Side-chain recognition between a helical minibinder and a UPF0145 protein

The target is the UPF0145 protein RBU61_04930 from Bacillota.

Target sequence: MISTTTPSIEGRKIVEYKGIIFGEVISGVNFIKDFAAGLTNIFGGRSGSYEGELIESREKAIAEMESRARQIGANAVVGVDVDYEVLGQGNMLMVTASGTAVVIE

Starting binder sequence: SENELVRALRRIRRLLGKMLNILGGSEEDQEEVDDEIDELEDMARDLRENDLKKYRRVLKKVKKRLKEAEEILKAMEEAVANQ

The predicted pose of the binder on its target:
Amino acid sequence: MISTTTPSIEGRKIVEYKGIIFGEVISGVNFIKDFAAGLTNIFGGRSGSYEGELIESREKAIAEMESRARQIGANAVVGVDVDYEVLGQGNMLMVTASGTAVVIE
Amino acid sequence: SENELVRALRRIRRLLGKMLNILGGSEEDQEEVDDEIDELEDMARDLRENDLKKYRRVLKKVKKRLKEAEEILKAMEEAVANQ
Repeated sequence: MISTTTPSIEGRKIVEYKGIIFGEVISGVNFIKDFAAGLTNIFGGRSGSYEGELIESREKAIAEMESRARQIGANAVVGVDVDYEVLGQGNMLMVTASGTAVVIE
Repeated sequence: SENELVRALRRIRRLLGKMLNILGGSEEDQEEVDDEIDELEDMARDLRENDLKKYRRVLKKVKKRLKEAEEILKAMEEAVANQ
């Protein structure tokens, strides 16, 4: 599955538009902890700390969006955007990935 | 002194602390984040001295994360102000 922020994928033709799809994750303080742990991945210094690749809420939201795209017969998502909202009650953060599910050749 | 990567990590720490306050994080949550960043600052100093090529690559990625943190905090502060 190819997901991109651009409206198209260079060298490939969109032959069908399947619709708008979303993926959403609601997090609390774990979002912040996951963000910090993601910095450790950038340093690449945890090669001895096996597996347990951290999956940030943003990545989880994108994965859910891609899963929904596959369910409706798409093989790509274009125009991907990730947005953040604070939910008033509970001091929670909603991470939303959105895009247009398409079939490319 | 002039370790740009350490400076970027310190800015991220400050932003994450503000986000934790907004989301109701505990003192223990803040300590966990601070401990993580402290270790990364040590690694940043080691990279600057011993692997300048990796230092520059990591710096570029961390600066991107800093920009993301700034955008997220701005969104969170605006949401709180509108409550």

All structures and effects on binding described here are computational predictions, not experimental measurements.

The first mutant carries Ala44→Tyr and Met76→Leu, and it ranks lower than the starting design. In that design, Ala44 of the binder's second helix lies against target Phe43, and Met76 of the third helix against target Leu93. The mutant has no reliable modelled placement, so its contacts cannot be read. Tyrosine may be too large for the alanine's space, or branched leucine may lack methionine's reach. The starting design remains the incumbent, the best design so far.

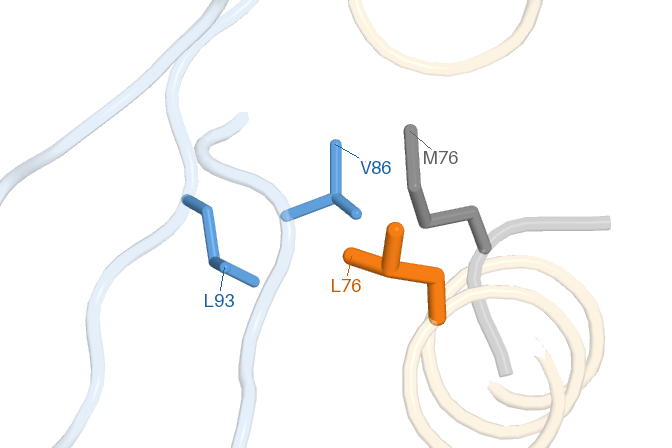
Met76→Leu near target Val86 and Leu93, with the old side chain gray, the new one orange and target residues blue. In every panel, a dashed line is a polar contact in that particular model; the discussion ignores those that don't recur across predictions.

With Glu32→Arg, Glu36→Asp and Ala75→Leu, computed binding goes down. On the second helix, Glu32 forms a salt bridge with target Lys33, whereas arginine sets one positive charge beside another. Glu36 rests on target Ala36 and hydrogen-bonds to target Thr40; aspartate, one methylene shorter, loses the bond and only grazes the alanine. Leu75 gains contact with target Tyr84, apparently too little to compensate.

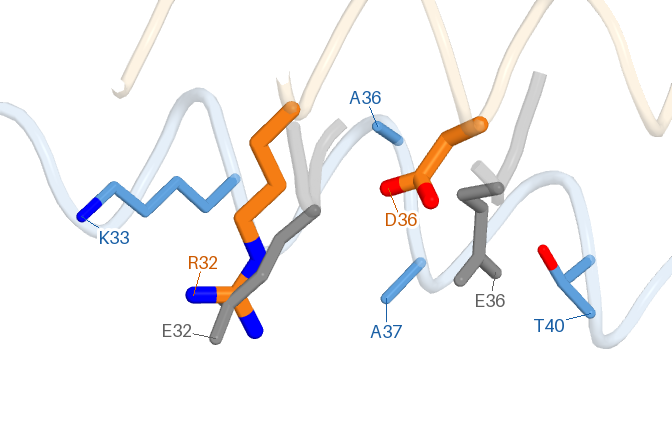
Glu36→Asp and Glu32→Arg with target Lys33, Ala36, Ala37 and Thr40.

The combination of Val33→Ala, Ala44→Met and Ala79→Tyr is strongly disfavored by the calculation. The original residues meet target Ile32, Phe43 and Val86 respectively, the first and last only lightly. No dependable arrangement of the complex emerges. Two small side chains have become large ones, so crowding is a possible cause.

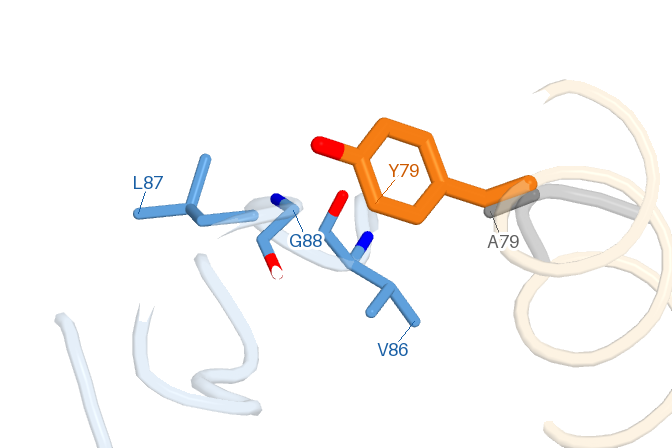
Ala79→Tyr near target Val86, Leu87 and Gly88, with the mutant laid onto the earlier design's pose.

A mutant bearing Gly25→Pro, Ile37→Val and Lys54→Arg comes out behind in the prediction. Arginine preserves the lysine's hydrogen bond to the backbone of target Phe43, while the other replacements give up faint contacts with target Val29 and Leu39. Elsewhere, binder Leu23 leaves target Ile32, and binder Arg65 loses its hydrogen bond to the backbone of target Phe35. A rigid proline in place of a loop glycine could shift the helices, though its effect is not isolated.

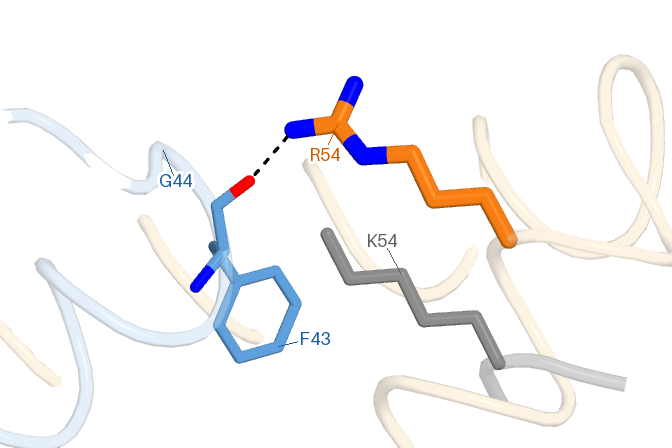
Lys54→Arg beside target Phe43 and Gly44.

Val58→Met, Glu68→Gln and Ala69→Leu, all on the third helix, give a binder predicted to bind more weakly. Valine touches both Ile42 and Phe43 of the target, but methionine touches only Ile42. Neutral glutamine gives up the glutamate's salt bridge with target Arg58 and lies against target Ile55. Leu69 keeps the contact with target Phe35 and adds target Leu54, while binder Arg65 loses its backbone hydrogen bond and trades target Glu56 for Glu51. The new contacts seem a poor exchange for the old.

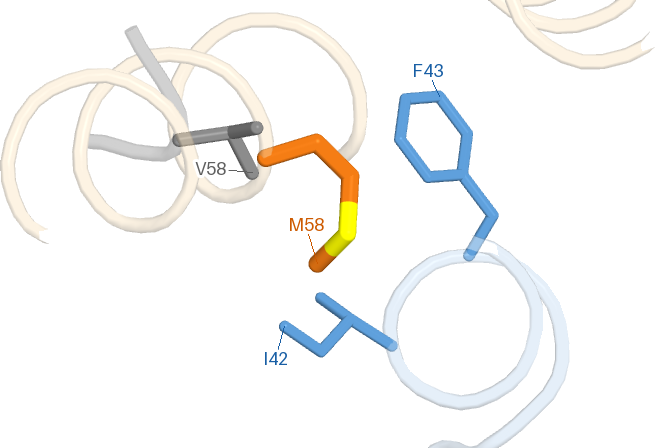
Val58→Met beside target Ile42 and Phe43.

When Leu5→Val, Asp29→Trp and Arg65→Phe are introduced, computed binding falls sharply. In the incumbent, Leu5 touches target Phe43 and Asp29 pairs with target Lys33. Arg65 does several jobs: it lies along target Phe35, Leu39 and Ile42, donates a hydrogen bond to the Phe35 backbone and pairs with target Glu56. Phenylalanine can supply neither polar interaction, but the mutant's placement is too uncertain to apportion the loss.

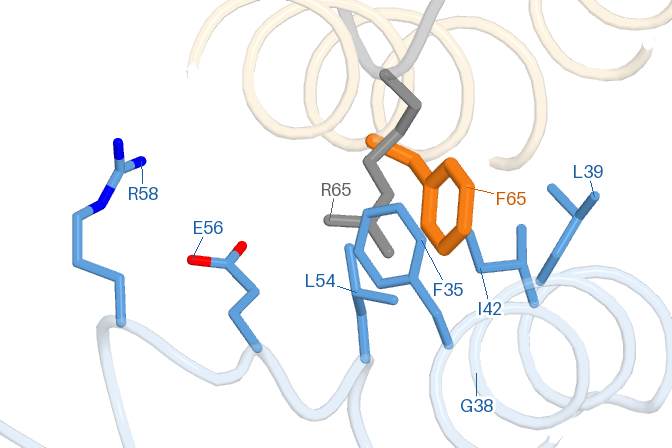
Arg65→Phe among target residues including Phe35, Leu39, Ile42 and Glu56.

The mutant with Leu9→Phe, Glu68→Arg and Ala79→Pro ranks lower. On the first helix, Phe9 retains the leucine's contact with target Phe43 and adds target Leu39. Arg68, however, turns the salt bridge with target Arg58 into a meeting of like charges, and proline, which suits helices poorly, loses the light touch on target Val86. The hydrogen bonds from binder Glu36 and Arg65 also disappear. Charge repulsion is one plausible contributor.

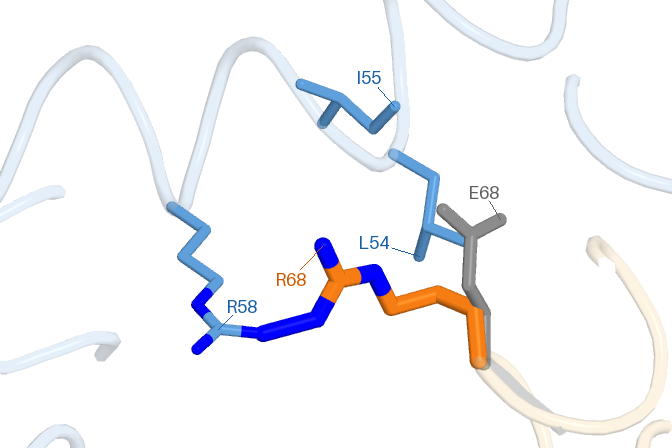
Glu68→Arg near target Leu54, Ile55 and Arg58, with the old binder laid onto the new pose.

The pair Asp29→Asn and Ala79→Ser comes out ahead in the prediction. Asparagine surrenders the salt bridge with target Lys33 and merely brushes that residue and target Val29. Near the end of the third helix, where alanine hardly reaches target Val86, serine sits against target Glu85 and Val86 and hydrogen-bonds to the Val86 backbone. A small hydroxyl group is well suited to an exposed strand backbone, making serine the likelier source of the gain. This mutant becomes the incumbent.

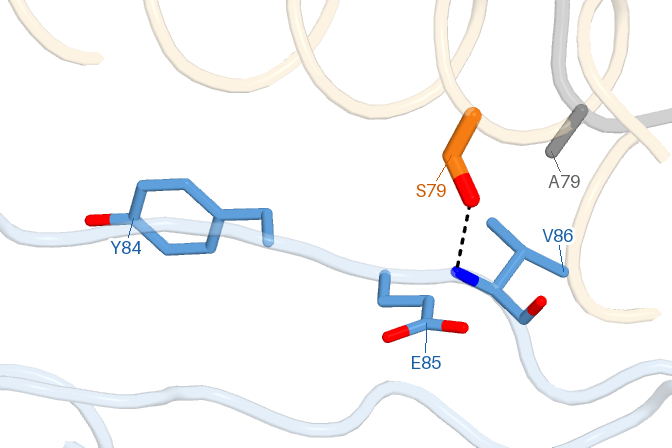
Ala79→Ser beside target Tyr84, Glu85 and Val86.

Lys61→Ile together with Ser79→Ala is predicted to bind far more weakly than the new incumbent. Isoleucine touches target Ile42 just as lysine does. Alanine, lacking the hydroxyl, loses the bond to target Val86 and most of the contact with that strand. Binder Ile22 also parts from Val86, and Arg65 loses its backbone hydrogen bond. Since Asn29 is still present, the result points toward the serine as the useful replacement.

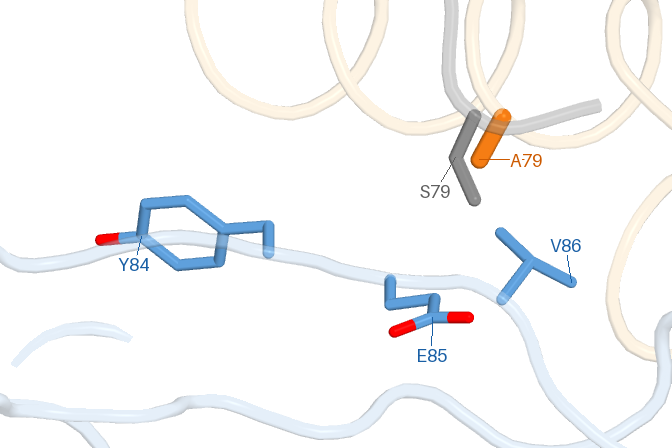
Ser79→Ala beside target Tyr84, Glu85 and Val86.

A mutant combining Met43→Asp, Arg65→Phe and Val80→Trp is disfavored by the calculation. Binder residues 43 and 80 keep their partners, target Phe43 and Val86, though aspartate puts a negative charge against an aromatic ring. Phe65 covers the same nonpolar residues as arginine and adds target Gly38, but makes neither the hydrogen bond nor the salt bridge. Binder Lys54 loses its backbone bond too. Nonpolar coverage alone appears insufficient at position 65.

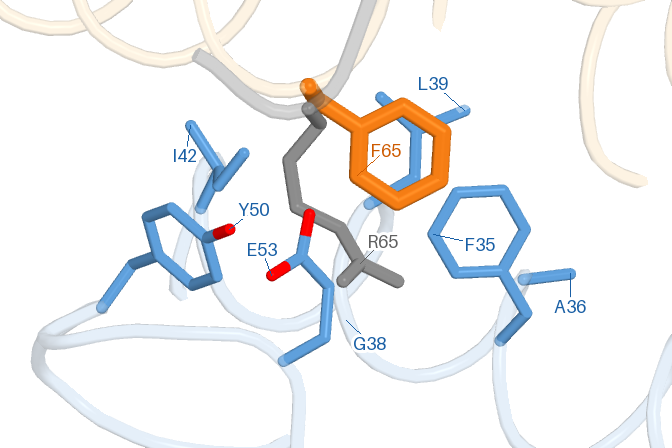
Arg65→Phe among target residues including Phe35, Gly38, Leu39 and Ile42.

With Gly25→Ala, Arg48→Gln and Ser79→Ala, the design ranks much lower. Ala25 improves the loop's contact with target Val29, and residue 48 has no lasting target contact in either form. Ala79 again forfeits the hydrogen bond to target Val86, and binder Ile22 and Arg65 suffer the same losses as before. A new salt bridge from binder Glu71 to target Arg58 does not rescue the mutant.

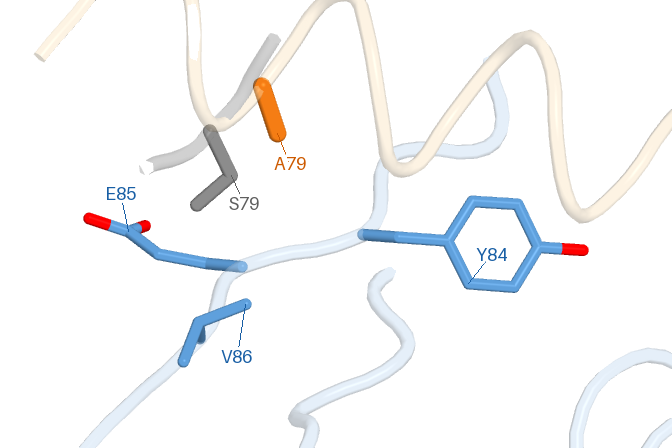
Ser79→Ala next to the target strand residues Tyr84, Glu85 and Val86.

Leu16→Tyr, Met43→Asn and Glu68→Ser together come out far behind in the prediction. Tyrosine keeps the leucine's contacts with target Ile32 and Phe35, and adds hydrogen bonds to the backbone of target Phe35 and Ala36. Asn43 still touches target Phe43. Ser68 cannot form the salt bridge to target Arg58, and binder Arg65 loses both polar interactions. The tyrosine's new bonds may come at the price of displacing established ones around Phe35.

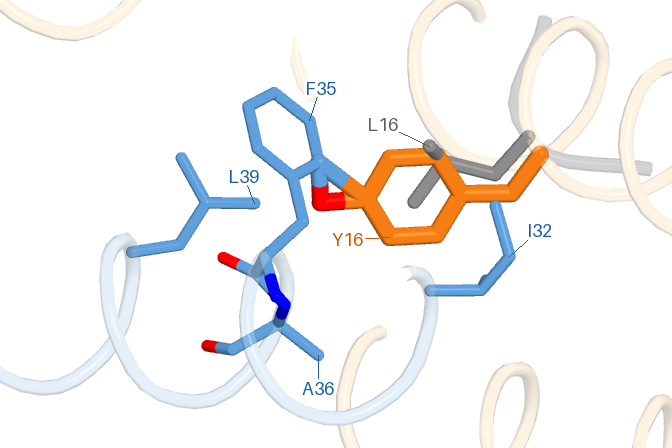
Leu16→Tyr with target Ile32, Phe35, Ala36 and Leu39.

Glu36→Gln and Lys54→Pro leave computed binding about level, and the incumbent stands. Glutamine has the reach of glutamate and keeps both the contact with target Ala36 and the hydrogen bond to target Thr40. Set beside the earlier aspartate, this suggests that length matters more than charge here. Proline abandons the lysine's bond to the backbone of target Phe43, which therefore seems dispensable.

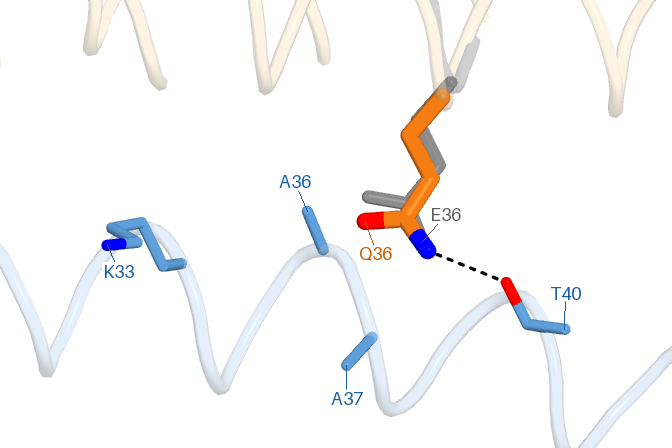
Glu36→Gln with target Lys33, Ala36, Ala37 and Thr40.

The mutant carrying Leu9→Glu and Ala44→Leu is heavily disfavored by the calculation. Glutamate withdraws from target Phe43, as might be expected of a charge in a nonpolar cluster. Leu44 engages that ring more fully than alanine, but binder Leu5 loses it, and binder Glu36 loses its bond to target Thr40. All three mutants with a larger residue 44 have now fallen behind, suggesting limited room, although each carries other replacements.

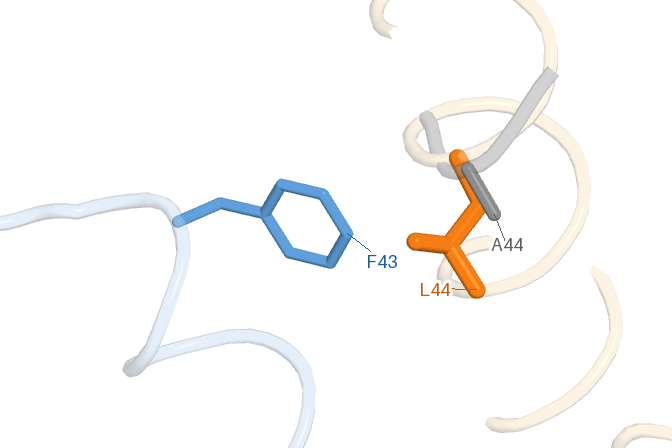
Ala44→Leu beside target Phe43.

For Leu16→Trp, Leu40→His and Arg65→Val, the prediction is weaker binding. Tryptophan extends the leucine's contacts to target Leu39, while binder Ile12 loses that same residue. Histidine retains target Leu39 and Phe43 but not Thr40. Short, nonpolar valine relinquishes every contact of Arg65 and touches only target Leu54. Extra bulk on the first helix seems unable to offset these losses.

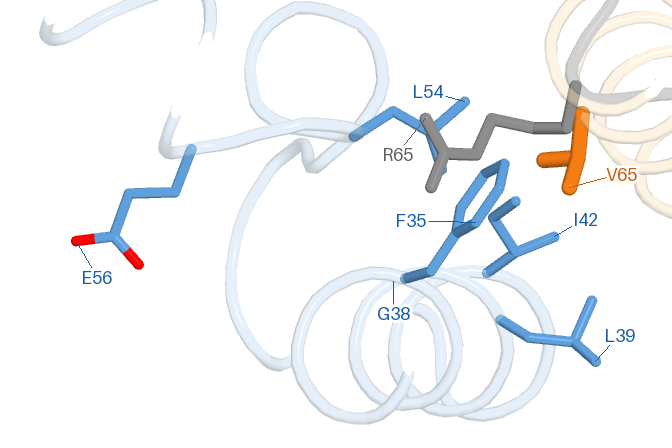
Arg65→Val among target residues including Phe35, Leu39, Leu54 and Glu56.

Asn29→Asp, Lys74→Glu and Ser79→Ala send computed binding steeply down. Aspartate restores the salt bridge with target Lys33, and residue 74 stays clear of the target. Alanine once more lacks the bond to target Val86. Three mutants with different companion replacements now share both the loss of Ser79 and a large decline, which is good circumstantial evidence for the serine's importance.

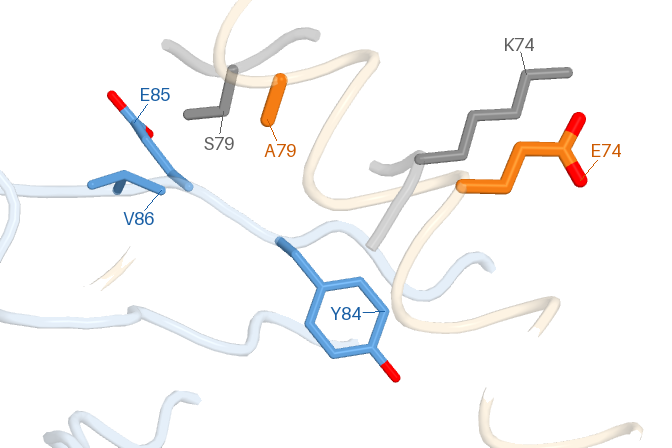
Ser79→Ala and Lys74→Glu, shown with target Tyr84, Glu85 and Val86.

The mutant with Glu39→Arg, Met43→Arg and Lys54→Trp is predicted to bind more tightly. Residue 39 makes no persistent target contact before or after. Binder Arg43 lies against target Phe43, as methionine does, and also hydrogen-bonds to its backbone; a long chain with a donor at its tip can do both. Trp54 gives up the lysine's bond to that backbone and lays its broad ring against target Gly45 and Arg46 in the adjoining loop. Either change could account for the gain. All three replacements pass into the new incumbent.

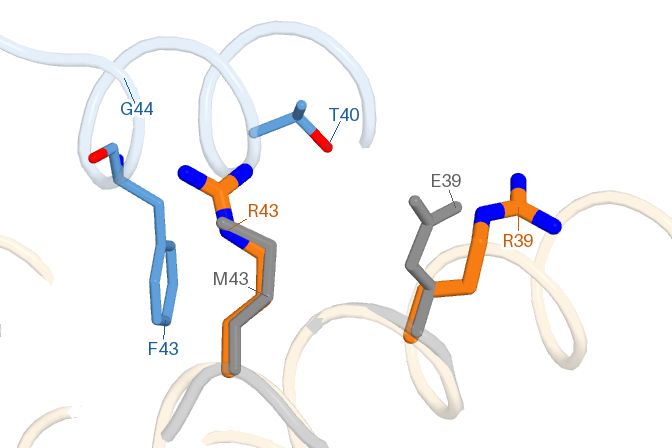
Met43→Arg and Glu39→Arg, shown with target Thr40, Phe43 and Gly44.

With Met19→Leu, Leu40→Tyr and Glu68→Gly, the design ranks far lower and is not retained. In the incumbent, Met19 touches target Ile32, Leu40 meets target Leu39, Thr40 and Phe43, and Glu68 lies against target Phe35 while pairing with target Arg58. The calculation cannot place the mutant with confidence. Tyrosine may crowd the leucine's site, and glycine both removes the salt bridge and tends to destabilize a helix.

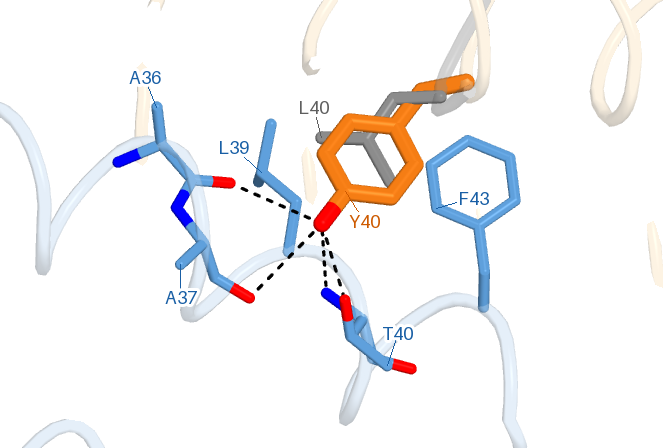
Leu40→Tyr among target Ala36, Ala37, Leu39, Thr40 and Phe43.

The best design overall carries Asp29→Asn, Glu39→Arg, Met43→Arg, Lys54→Trp and Ala79→Ser. It ranks far higher than the starting design, and its interface is predicted with confidence.

Final binder sequence: SENELVRALRRIRRLLGKMLNILGGSEENQEEVDDEIDRLEDRARDLRENDLKWYRRVLKKVKKRLKEAEEILKAMEESVANQ

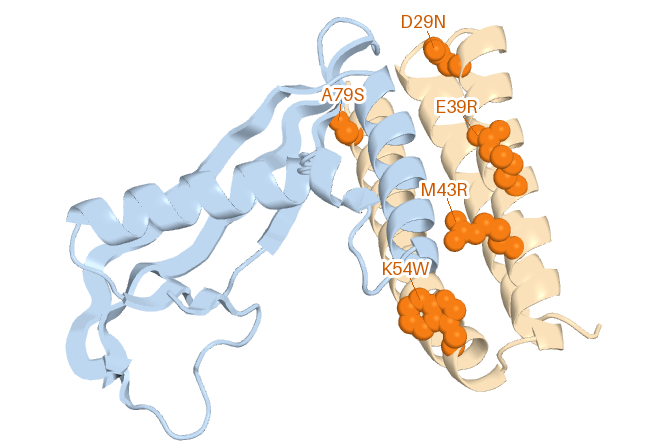
The whole final complex, with the target pale blue, the binder pale orange and side chains that differ from the start as orange spheres.

The predictions favor a binder that covers the target's nonpolar helical face, formed by Val29, Ile32, Phe35, Leu39, Ile42 and Phe43, with aliphatic side chains of moderate size. Binder Leu5, Leu9, Leu40, Ala44 and Val58 gather around Phe43, while Ile12, Leu16, Met19, Leu20 and Leu23 follow the rest of that face. Binder Ile72 and Met76 extend the coverage to target Tyr84, Val86 and Leu93.

Around this core, the calculation favors well-placed polar groups: serine at binder position 79 for the backbone of target Val86, arginine at 65 for the Phe35 backbone and Glu56, glutamate at 68 for Arg58, and glutamate or glutamine at 36 for Thr40. Arginine at 43 and tryptophan at 54, favored as part of one mutant, serve target Phe43 and the loop beyond it.

The disfavored mutants suggest avoiding larger residues at binder position 44, aromatic rings at 16 and 40, an acidic residue at 9, positive charges facing target Lys33 or Arg58, and any replacement that removes the polar groups at 65, 68 or 79. Because the replacements are made in groups, each of these preferences remains an inference from the predictions.